# A nanobody against S-adenosylmethionine decarboxylase

The surface of S-adenosylmethionine decarboxylase covered by this nanobody consisted of aromatic side chains on β-strands, together with neighbouring loops and a helix bearing acidic residues. All structures and binding effects described here were computed, and none was measured. Residues are numbered sequentially along each chain, without an antibody numbering scheme.

Target sequence: MKNIAPEIFRQRLMVEGFYTITVTREKLDTYLRELAQHLELKIYGDPIIFSPASGMGKEENQGFDAFVPLIDSGISAYVWSAHKFFSIVIYTCKGFDEGKAIAYTKDFFKTTVDVEMMSF

Starting nanobody: QVQLVESGGGLVQAGGSLRLSCAASGITVSSYPMAWYRQDPGKQRALVARILKKGQTLYDDSVKGRFTISRDNAKNTVHLQMNSLKPEDTAVYYCNALDLEVFKSYWGQGTQVTVSS

A model of the two together, with the target as the first chain:
């Protein structure tokens, strides 16, 4: 990927995988807040969590679309409950420890199989 | 076009065993997360077992130690070995392939498993 604005610092990490826990709105809210805290990223507002299952009625669409605004950008999360799949993106204008992000995410979701990750 | 065809269901007594098979066409089973789901009457499909591209497996707690998911790449099939069956394992069992590149999943027609007491 070409860096068209090298003077503007950006760090971006995607982590995704299969979880073993039951994910609820409350757990996802906790995850987003605690992840930000672990990475020393300051939250700008409360996590926004939307559940398409309530509006669509289809098993395949059960899950959550979530975002927590940070002072230095944001964290988005997608949970696809039908497949016990999570995908998160951390996008910041402030540096963060990717190892901490991956380790905390694996621990929170109690993954027993490998996660996939990409810095971009 | 992707097609998944389950077989091996039937009636079995509690404590018995069954082996389910899923024959795939239109996809290569080693290239996708493959899974078995089951659907109890009046409920949504629930994950039973999943096998990832690299061979890692995961199981619902209710079947751990009794069920084993496996893959035969040469025959392009996925299997579910079900041992120590209980009446609560009675369900329609579905094979699933998950394509995360396009956010699609593919389902078979289902095979009925009935466990009598």
């Amino acid at each position: 990927m070409k860096n068209i604005a090298p003077e503007i610092f950006r760090q971006r990490l995607m982590v995704e995988g299969f979880y073993t826990i039951t994910v609820t709105r409350e757990k996802l809210d906790t995850y987003l807040r605690e992840l930000a805290q672990h990475l020393e990223l300051k939250i700008y507002g409360d996590p926004i969590i939307f559940s398409p299952a309530s509006g669509m009625g289809k098993e395949e669409n059960q899950g959550f679309d979530a975002f927590v605004p940070l002072i230095d950008s944001g964290i988005s999360a997608y949970v696809w409950s039908a497949h016990k799949f999570f995908s998160i993106v951390i996008y910041t204008c402030k540096g963060f420890d990717e190892g901490k992000a991956i380790a905390y995410t694996k621990d929170f979701f109690k993954t027993t199989v490998d996660v996939e990750m990409m810095s971009f | 076009q992707v097609q998944l065809v389950e077989s091996g269901g039937g009636l079995v007594q509690a404590g018995g065993s069954l082996r389910l098979s899923c024959a795939a066409s239109g996809i290569t089973v080693s290239s996708y997360p493959m899974a078995w789901y089951r659907q109890d009457p009046g409920k949504q499909r629930a994950l039973v077992a999943r096998i990832l591209k690299k061979g890692q497996t995961l199981y619902d707690d209710s079947v751990k130690g009794r069920f084993t998911i496996s893959r035969d790449n040469a025959k392009n099939t996925v299997h579910l070995q079900m041992n120590s069956l209980k009446p609560e394992d009675t369900a329609v069992y579905y094979c699933n392939a998950l394509d995360l590149e396009v956010f699609k999943s593919y389902w078979g027609q289902g095979t009925q498993v009935t466990v009598s007491s």

Every replacement was made in the nanobody, and each design was built on and compared with the running best, initially the starting sequence.

## 1. L100R + F103W

In CDR3, L100 rested against target F85 and F103 against target W80. Replacing both was predicted to be strongly deleterious. No reliable pose emerged; placing a charge among aromatic rings may have been costly.

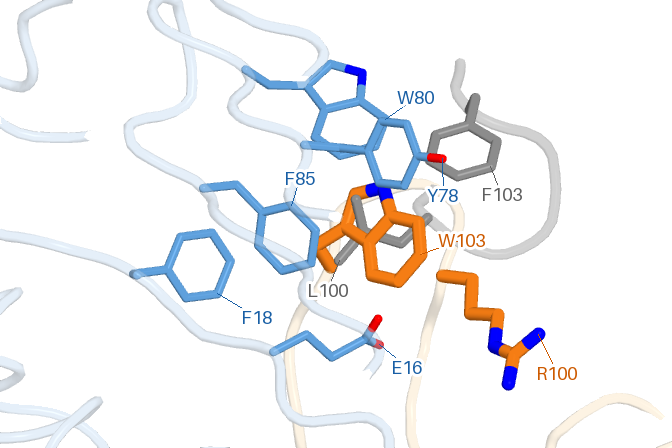
L100R + F103W near target F18, W80 and F85, with old side chains gray, new ones orange and target residues blue. The close-ups each come from a single predicted structure, whose polar contacts are dashed; a bond that most other predictions lack is treated as absent in the text.

## 2. L98Y

L98 in CDR3 touched target F18 and H83. The tyrosine design was predicted to bind much more weakly. It could not be placed with confidence, possibly because the ring needed more room than the site offered.

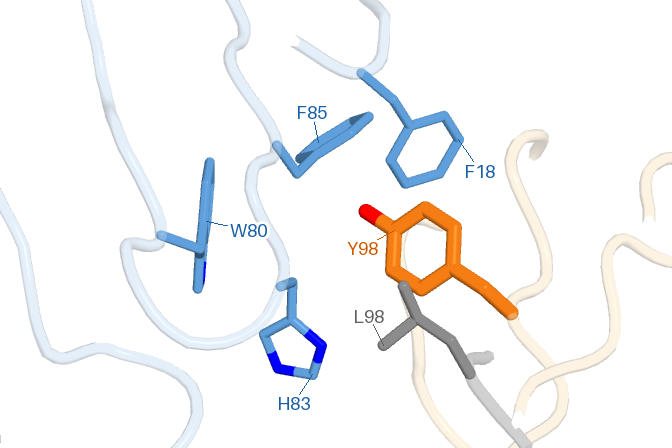
L98Y among target F18, W80, H83 and F85.

## 3. L58F + F103W

L58 in CDR2 met target V113, while F103 met target W80. The pair was predicted to be neutral and was not kept. F58 touched target T20, and W103 spread over target Y78, W80, F85 and S87. Loss of a hydrogen bond from binder Q56 to target D114 may have offset the broader packing.

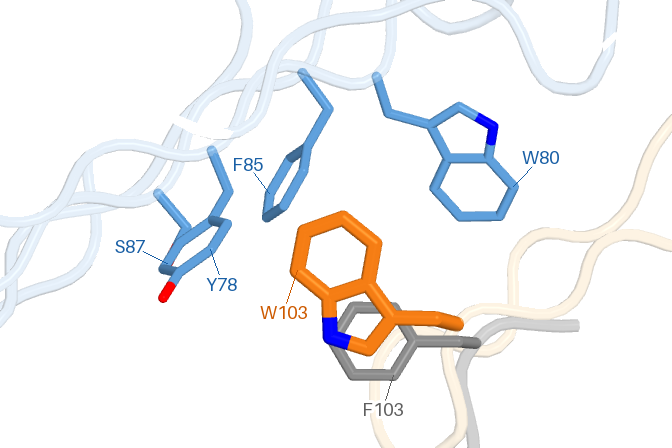
F103W beside target Y78, W80, F85 and S87.

## 4. S105D

S105 in CDR3 formed a hydrogen bond with target E60. Aspartate brought a large predicted loss. The binding geometry was uncertain, but repulsion between two carboxylates was a plausible cause.

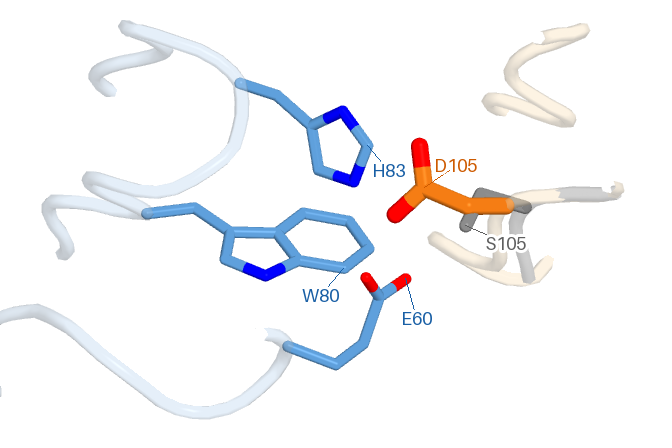
S105D laid onto the earlier design's pose, near target E60, W80 and H83.

## 5. L52V

L52 in CDR2 lay against target F18 and V113. Valine was predicted to improve binding, and this design became the running best. V52 kept both partners, binder K54 gained a salt bridge to target D114, and binder F103 reached target H83 and F85. The shorter side chain may have let the loops settle closer.

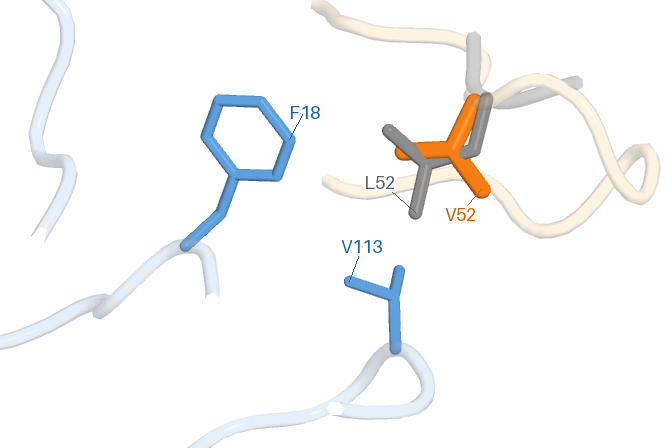
L52V beside target F18 and V113.

## 6. F103M

Binder F103 now touched target W80, H83 and F85. With methionine, the nanobody was predicted to bind more tightly, and the replacement was kept. M103 retained W80 and F85, and binder L100 reached target F18, although hydrogen bonds to target H83 and E60 were lost. A flexible chain perhaps fitted the aromatic surface more easily than a rigid ring.

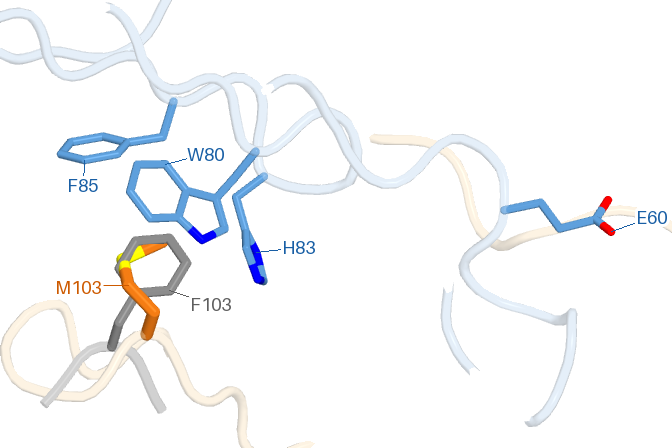
F103M with target E60, W80, H83 and F85.

## 7. L98T

Binder L98 still sat against target F18 and H83. Threonine was predicted to impair binding severely, and no dependable pose was found. Together with the tyrosine result, this suggested a need for leucine's intermediate size and nonpolar character.

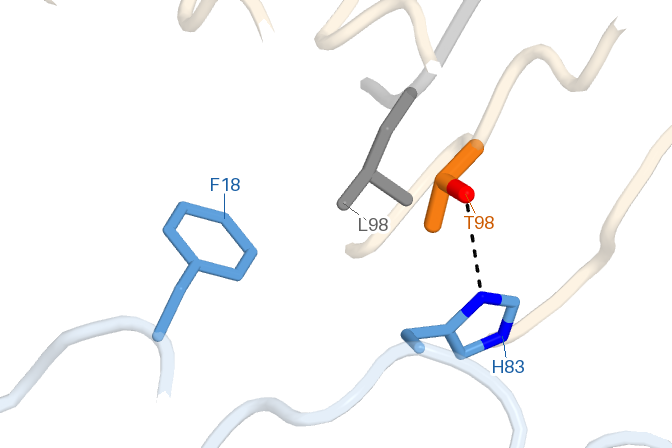
L98T near target F18 and H83.

## 8. K54R + Q56V

In CDR2, K54 formed a salt bridge with target D114, while Q56 touched target V113 and hydrogen-bonded to the backbone and side chain of D114. A large predicted loss followed their replacement. The complex could not be modelled confidently. Arginine preserved the charge, so valine's lack of side-chain hydrogen bonding was a possible cause, though it was not isolated.

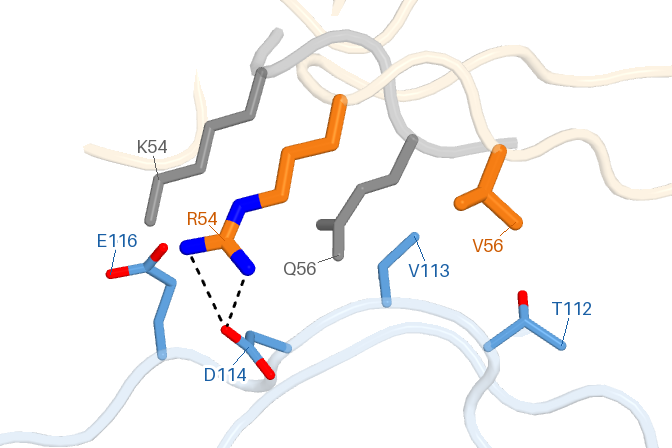
K54R + Q56V near target V113, D114 and E116.

## 9. L58V + S105G

Binder L58 lay on target F18 and V113, and binder S105 only grazed target H83. This design was predicted to bind worse. V58 made marginal contact with target T20 and T112, while the G105 backbone hydrogen-bonded to target E60. Reduced packing or a more mobile loop could have been responsible.

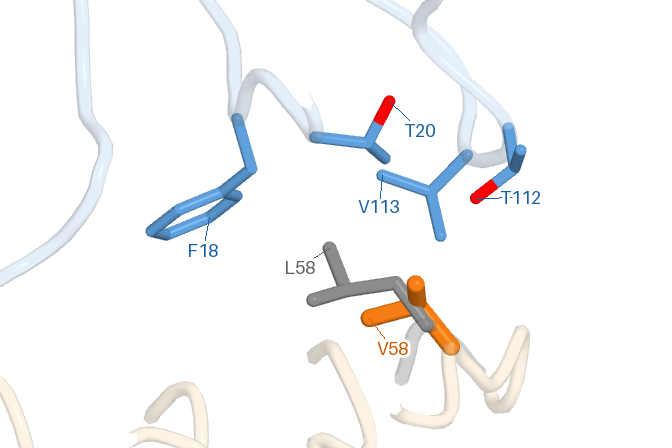
L58V with target F18, T20, T112 and V113.

## 10. Y32V + L58M

Y32 in CDR1 had no stable target contact, whereas L58 touched target F18 and V113. The combination was predicted to be beneficial and became the running best. V32 also lacked a partner, and M58 kept those of leucine. Elsewhere, binder K54 gained a salt bridge to target E116, L98 reached target W80, and S105 hydrogen-bonded to target H83. These gains may have outweighed packing lost at binder L100 and M103, but neither replacement could be credited alone.

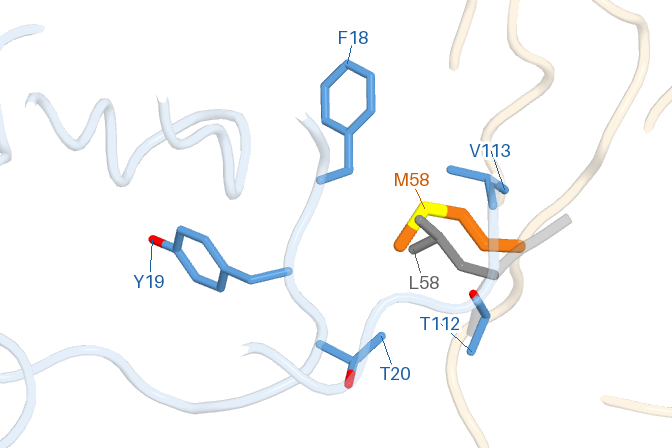
L58M beside target F18, T20 and V113.

## 11. K54S + N96D

Binder K54 paired with target D114 and E116, and N96 in CDR3 brushed target H83. The replacements were predicted to be strongly deleterious. Neither new residue held a steady contact, and hydrogen bonds to target D114 and E60 disappeared. Removing a positive charge while adding a negative one probably suited these acidic surroundings poorly.

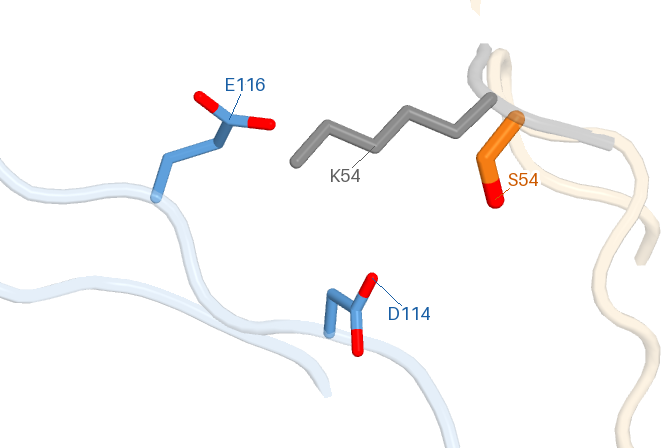
K54S near target D114 and E116.

## 12. S105D

Binder S105 now hydrogen-bonded to both target E60 and H83. In this background, aspartate was predicted to weaken binding greatly. As in design 4, no trustworthy pose resulted, consistent with repulsion from E60.

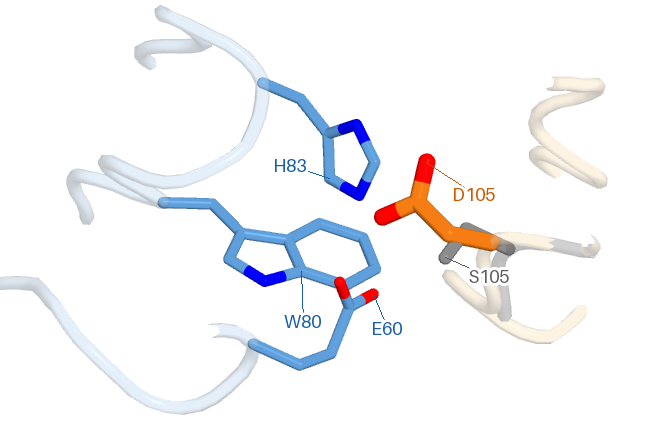
S105D superimposed on the earlier design's pose, with target E60, W80 and H83.

## 13. V32Y + V52L

These replacements restored two starting residues, where V32 had no steady partner and V52 touched target F18 and V113. The result was a predicted loss. Y32 and L52 kept that contact pattern, but binder L98 lost target W80 and S105 lost its bond to target E60. This agreed with the preference for valine in design 5, although position 32 may have contributed.

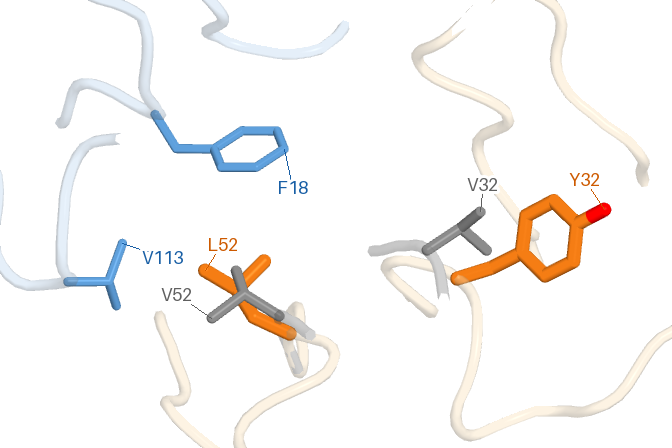
V32Y + V52L with target F18 and V113.

## 14. L100M

Binder L100 rested on target F85. Methionine was predicted to impair binding. M100 reached target F18 as well, but binder K54, M58 and L98 lost contact with target E116, V113 and W80, respectively. The longer chain may have unsettled the wider interface.

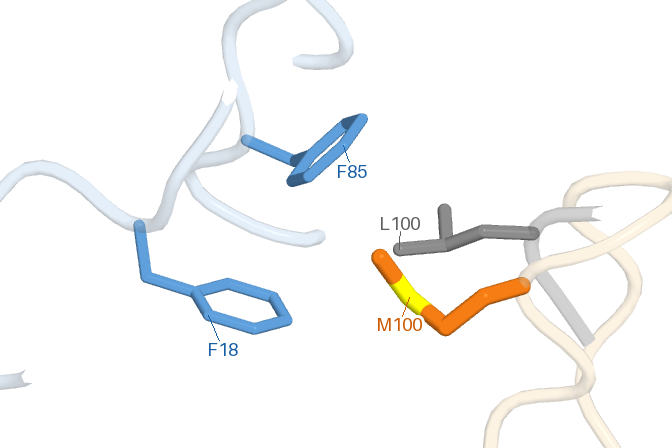
L100M beside target F18 and F85.

## 15. Q56L

Binder Q56 lay against target V113 and D114 and hydrogen-bonded to the latter. The leucine design was predicted to bind far worse. L56 preserved the packing without the hydrogen bonds, and binder K54 lost target E116. The glutamine amide therefore appeared important.

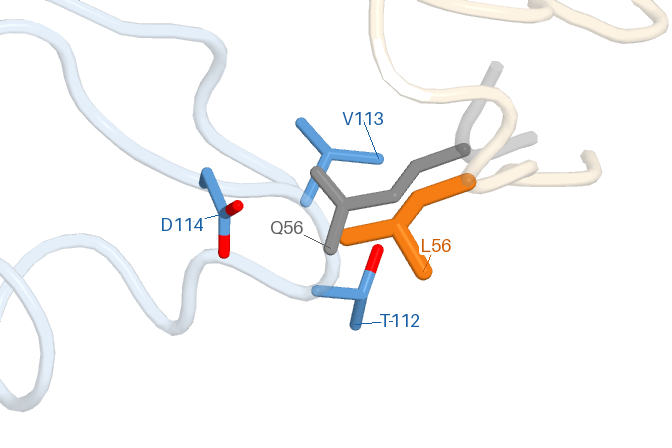
Q56L near target T112, V113 and D114.

## 16. R50A

R50 in CDR2 lay against target F18 and hydrogen-bonded to the backbone of target H83. Truncation to alanine produced a large predicted loss. The pose remained unresolved, but a methyl group could presumably fill neither role.

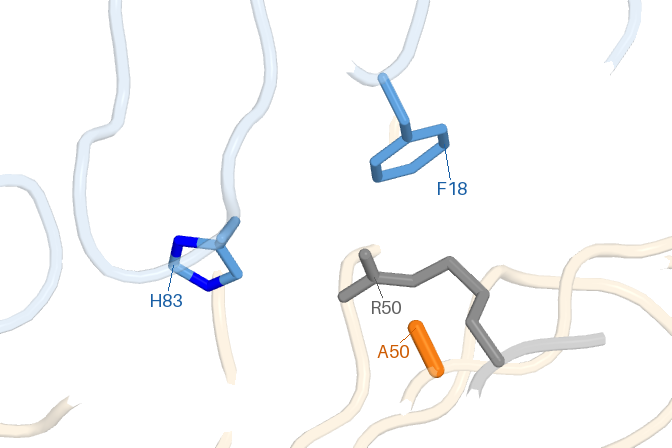
R50A with target F18 and H83.

## 17. K54P + M103Y

Binder K54 bridged target D114 and E116, while M103 touched target W80. This pair was predicted to be deleterious. Y103 contacted target W80 and F85, P54 had no lasting partner, and binder K53 took over the bridge to E116. The neighbouring lysine may have compensated only partly, though the effects of proline and tyrosine could not be separated.

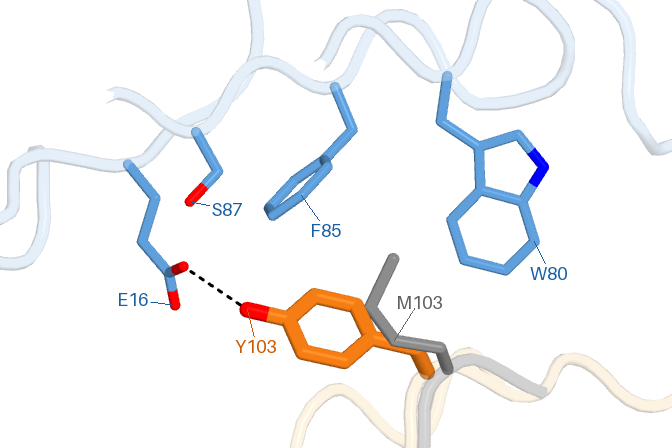
M103Y among target E16, W80, F85 and S87.

## 18. P33I

P33 in CDR1 sat against target F18. With isoleucine, the nanobody was predicted to bind more weakly. I33 touched the same ring, so the contacts did not explain the loss.

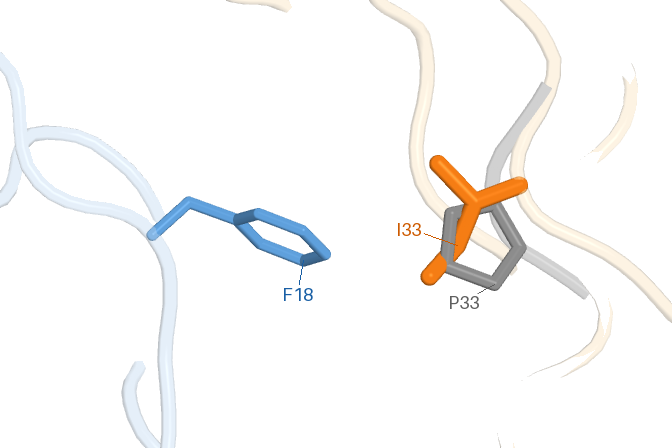
P33I beside target F18.

## 19. Q56A

Binder Q56 supplied packing against target V113 and D114 and hydrogen bonds to D114. Alanine was predicted to impair binding. A56 retained only V113, and binder V52 lost its contact with that residue. The missing amide was again a likely cause, although the contacts did not clearly show why leucine cost more.

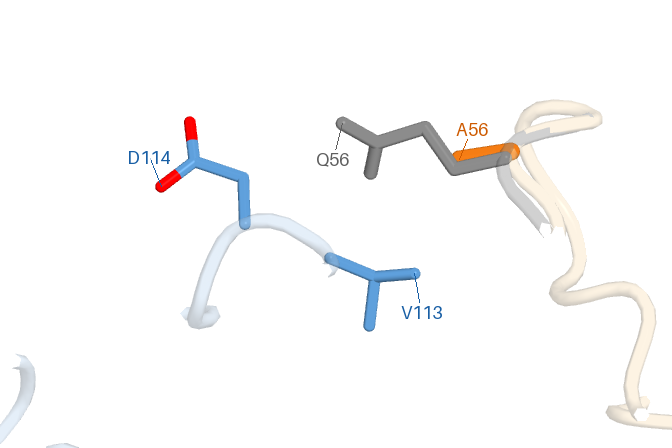
Q56A near target V113 and D114.

## What the target wanted from a binder

Design 10 was the best overall, carrying Y32V + L52V + L58M + F103M. It was predicted to bind far better than the starting nanobody, with moderate confidence in the modelled interface.

Final nanobody: QVQLVESGGGLVQAGGSLRLSCAASGITVSSVPMAWYRQDPGKQRALVARIVKKGQTMYDDSVKGRFTISRDNAKNTVHLQMNSLKPEDTAVYYCNALDLEVMKSYWGQGTQVTVSS

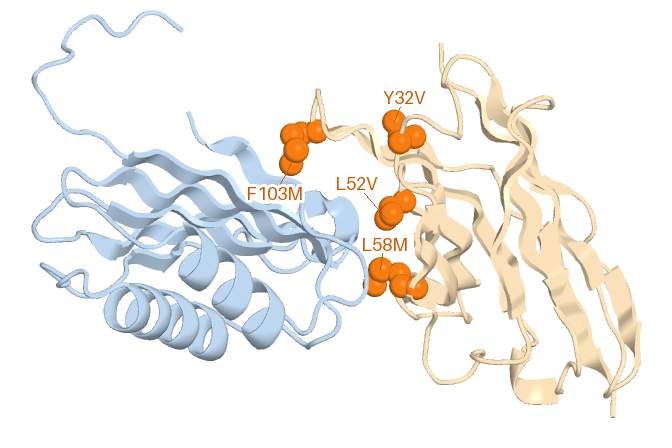
The final complex, with the target pale blue, the binder pale orange and side chains that differ from the start as orange spheres.

The predictions favored nonpolar side chains of modest size over target F18, W80, F85 and V113: proline at binder position 33, valine at 52, leucine at 98 and 100, and methionine at 103. Methionine at 58 was favored in combination with valine at 32. Broader packing did not by itself bring a predicted gain.

Around this patch, they favored specific polar partners: binder R50 for the target H83 backbone, K54 for target D114 and E116, Q56 for target D114, and S105 for target E60 and H83. Support for K54 came from its salt bridges and from paired replacements only. Framework Y37, Q44, R45 and L47 also contacted the target but were never varied.

The predictions argued most strongly against aspartate near target E60, tyrosine or threonine at binder position 98, truncation of binder R50, and leucine in place of binder Q56.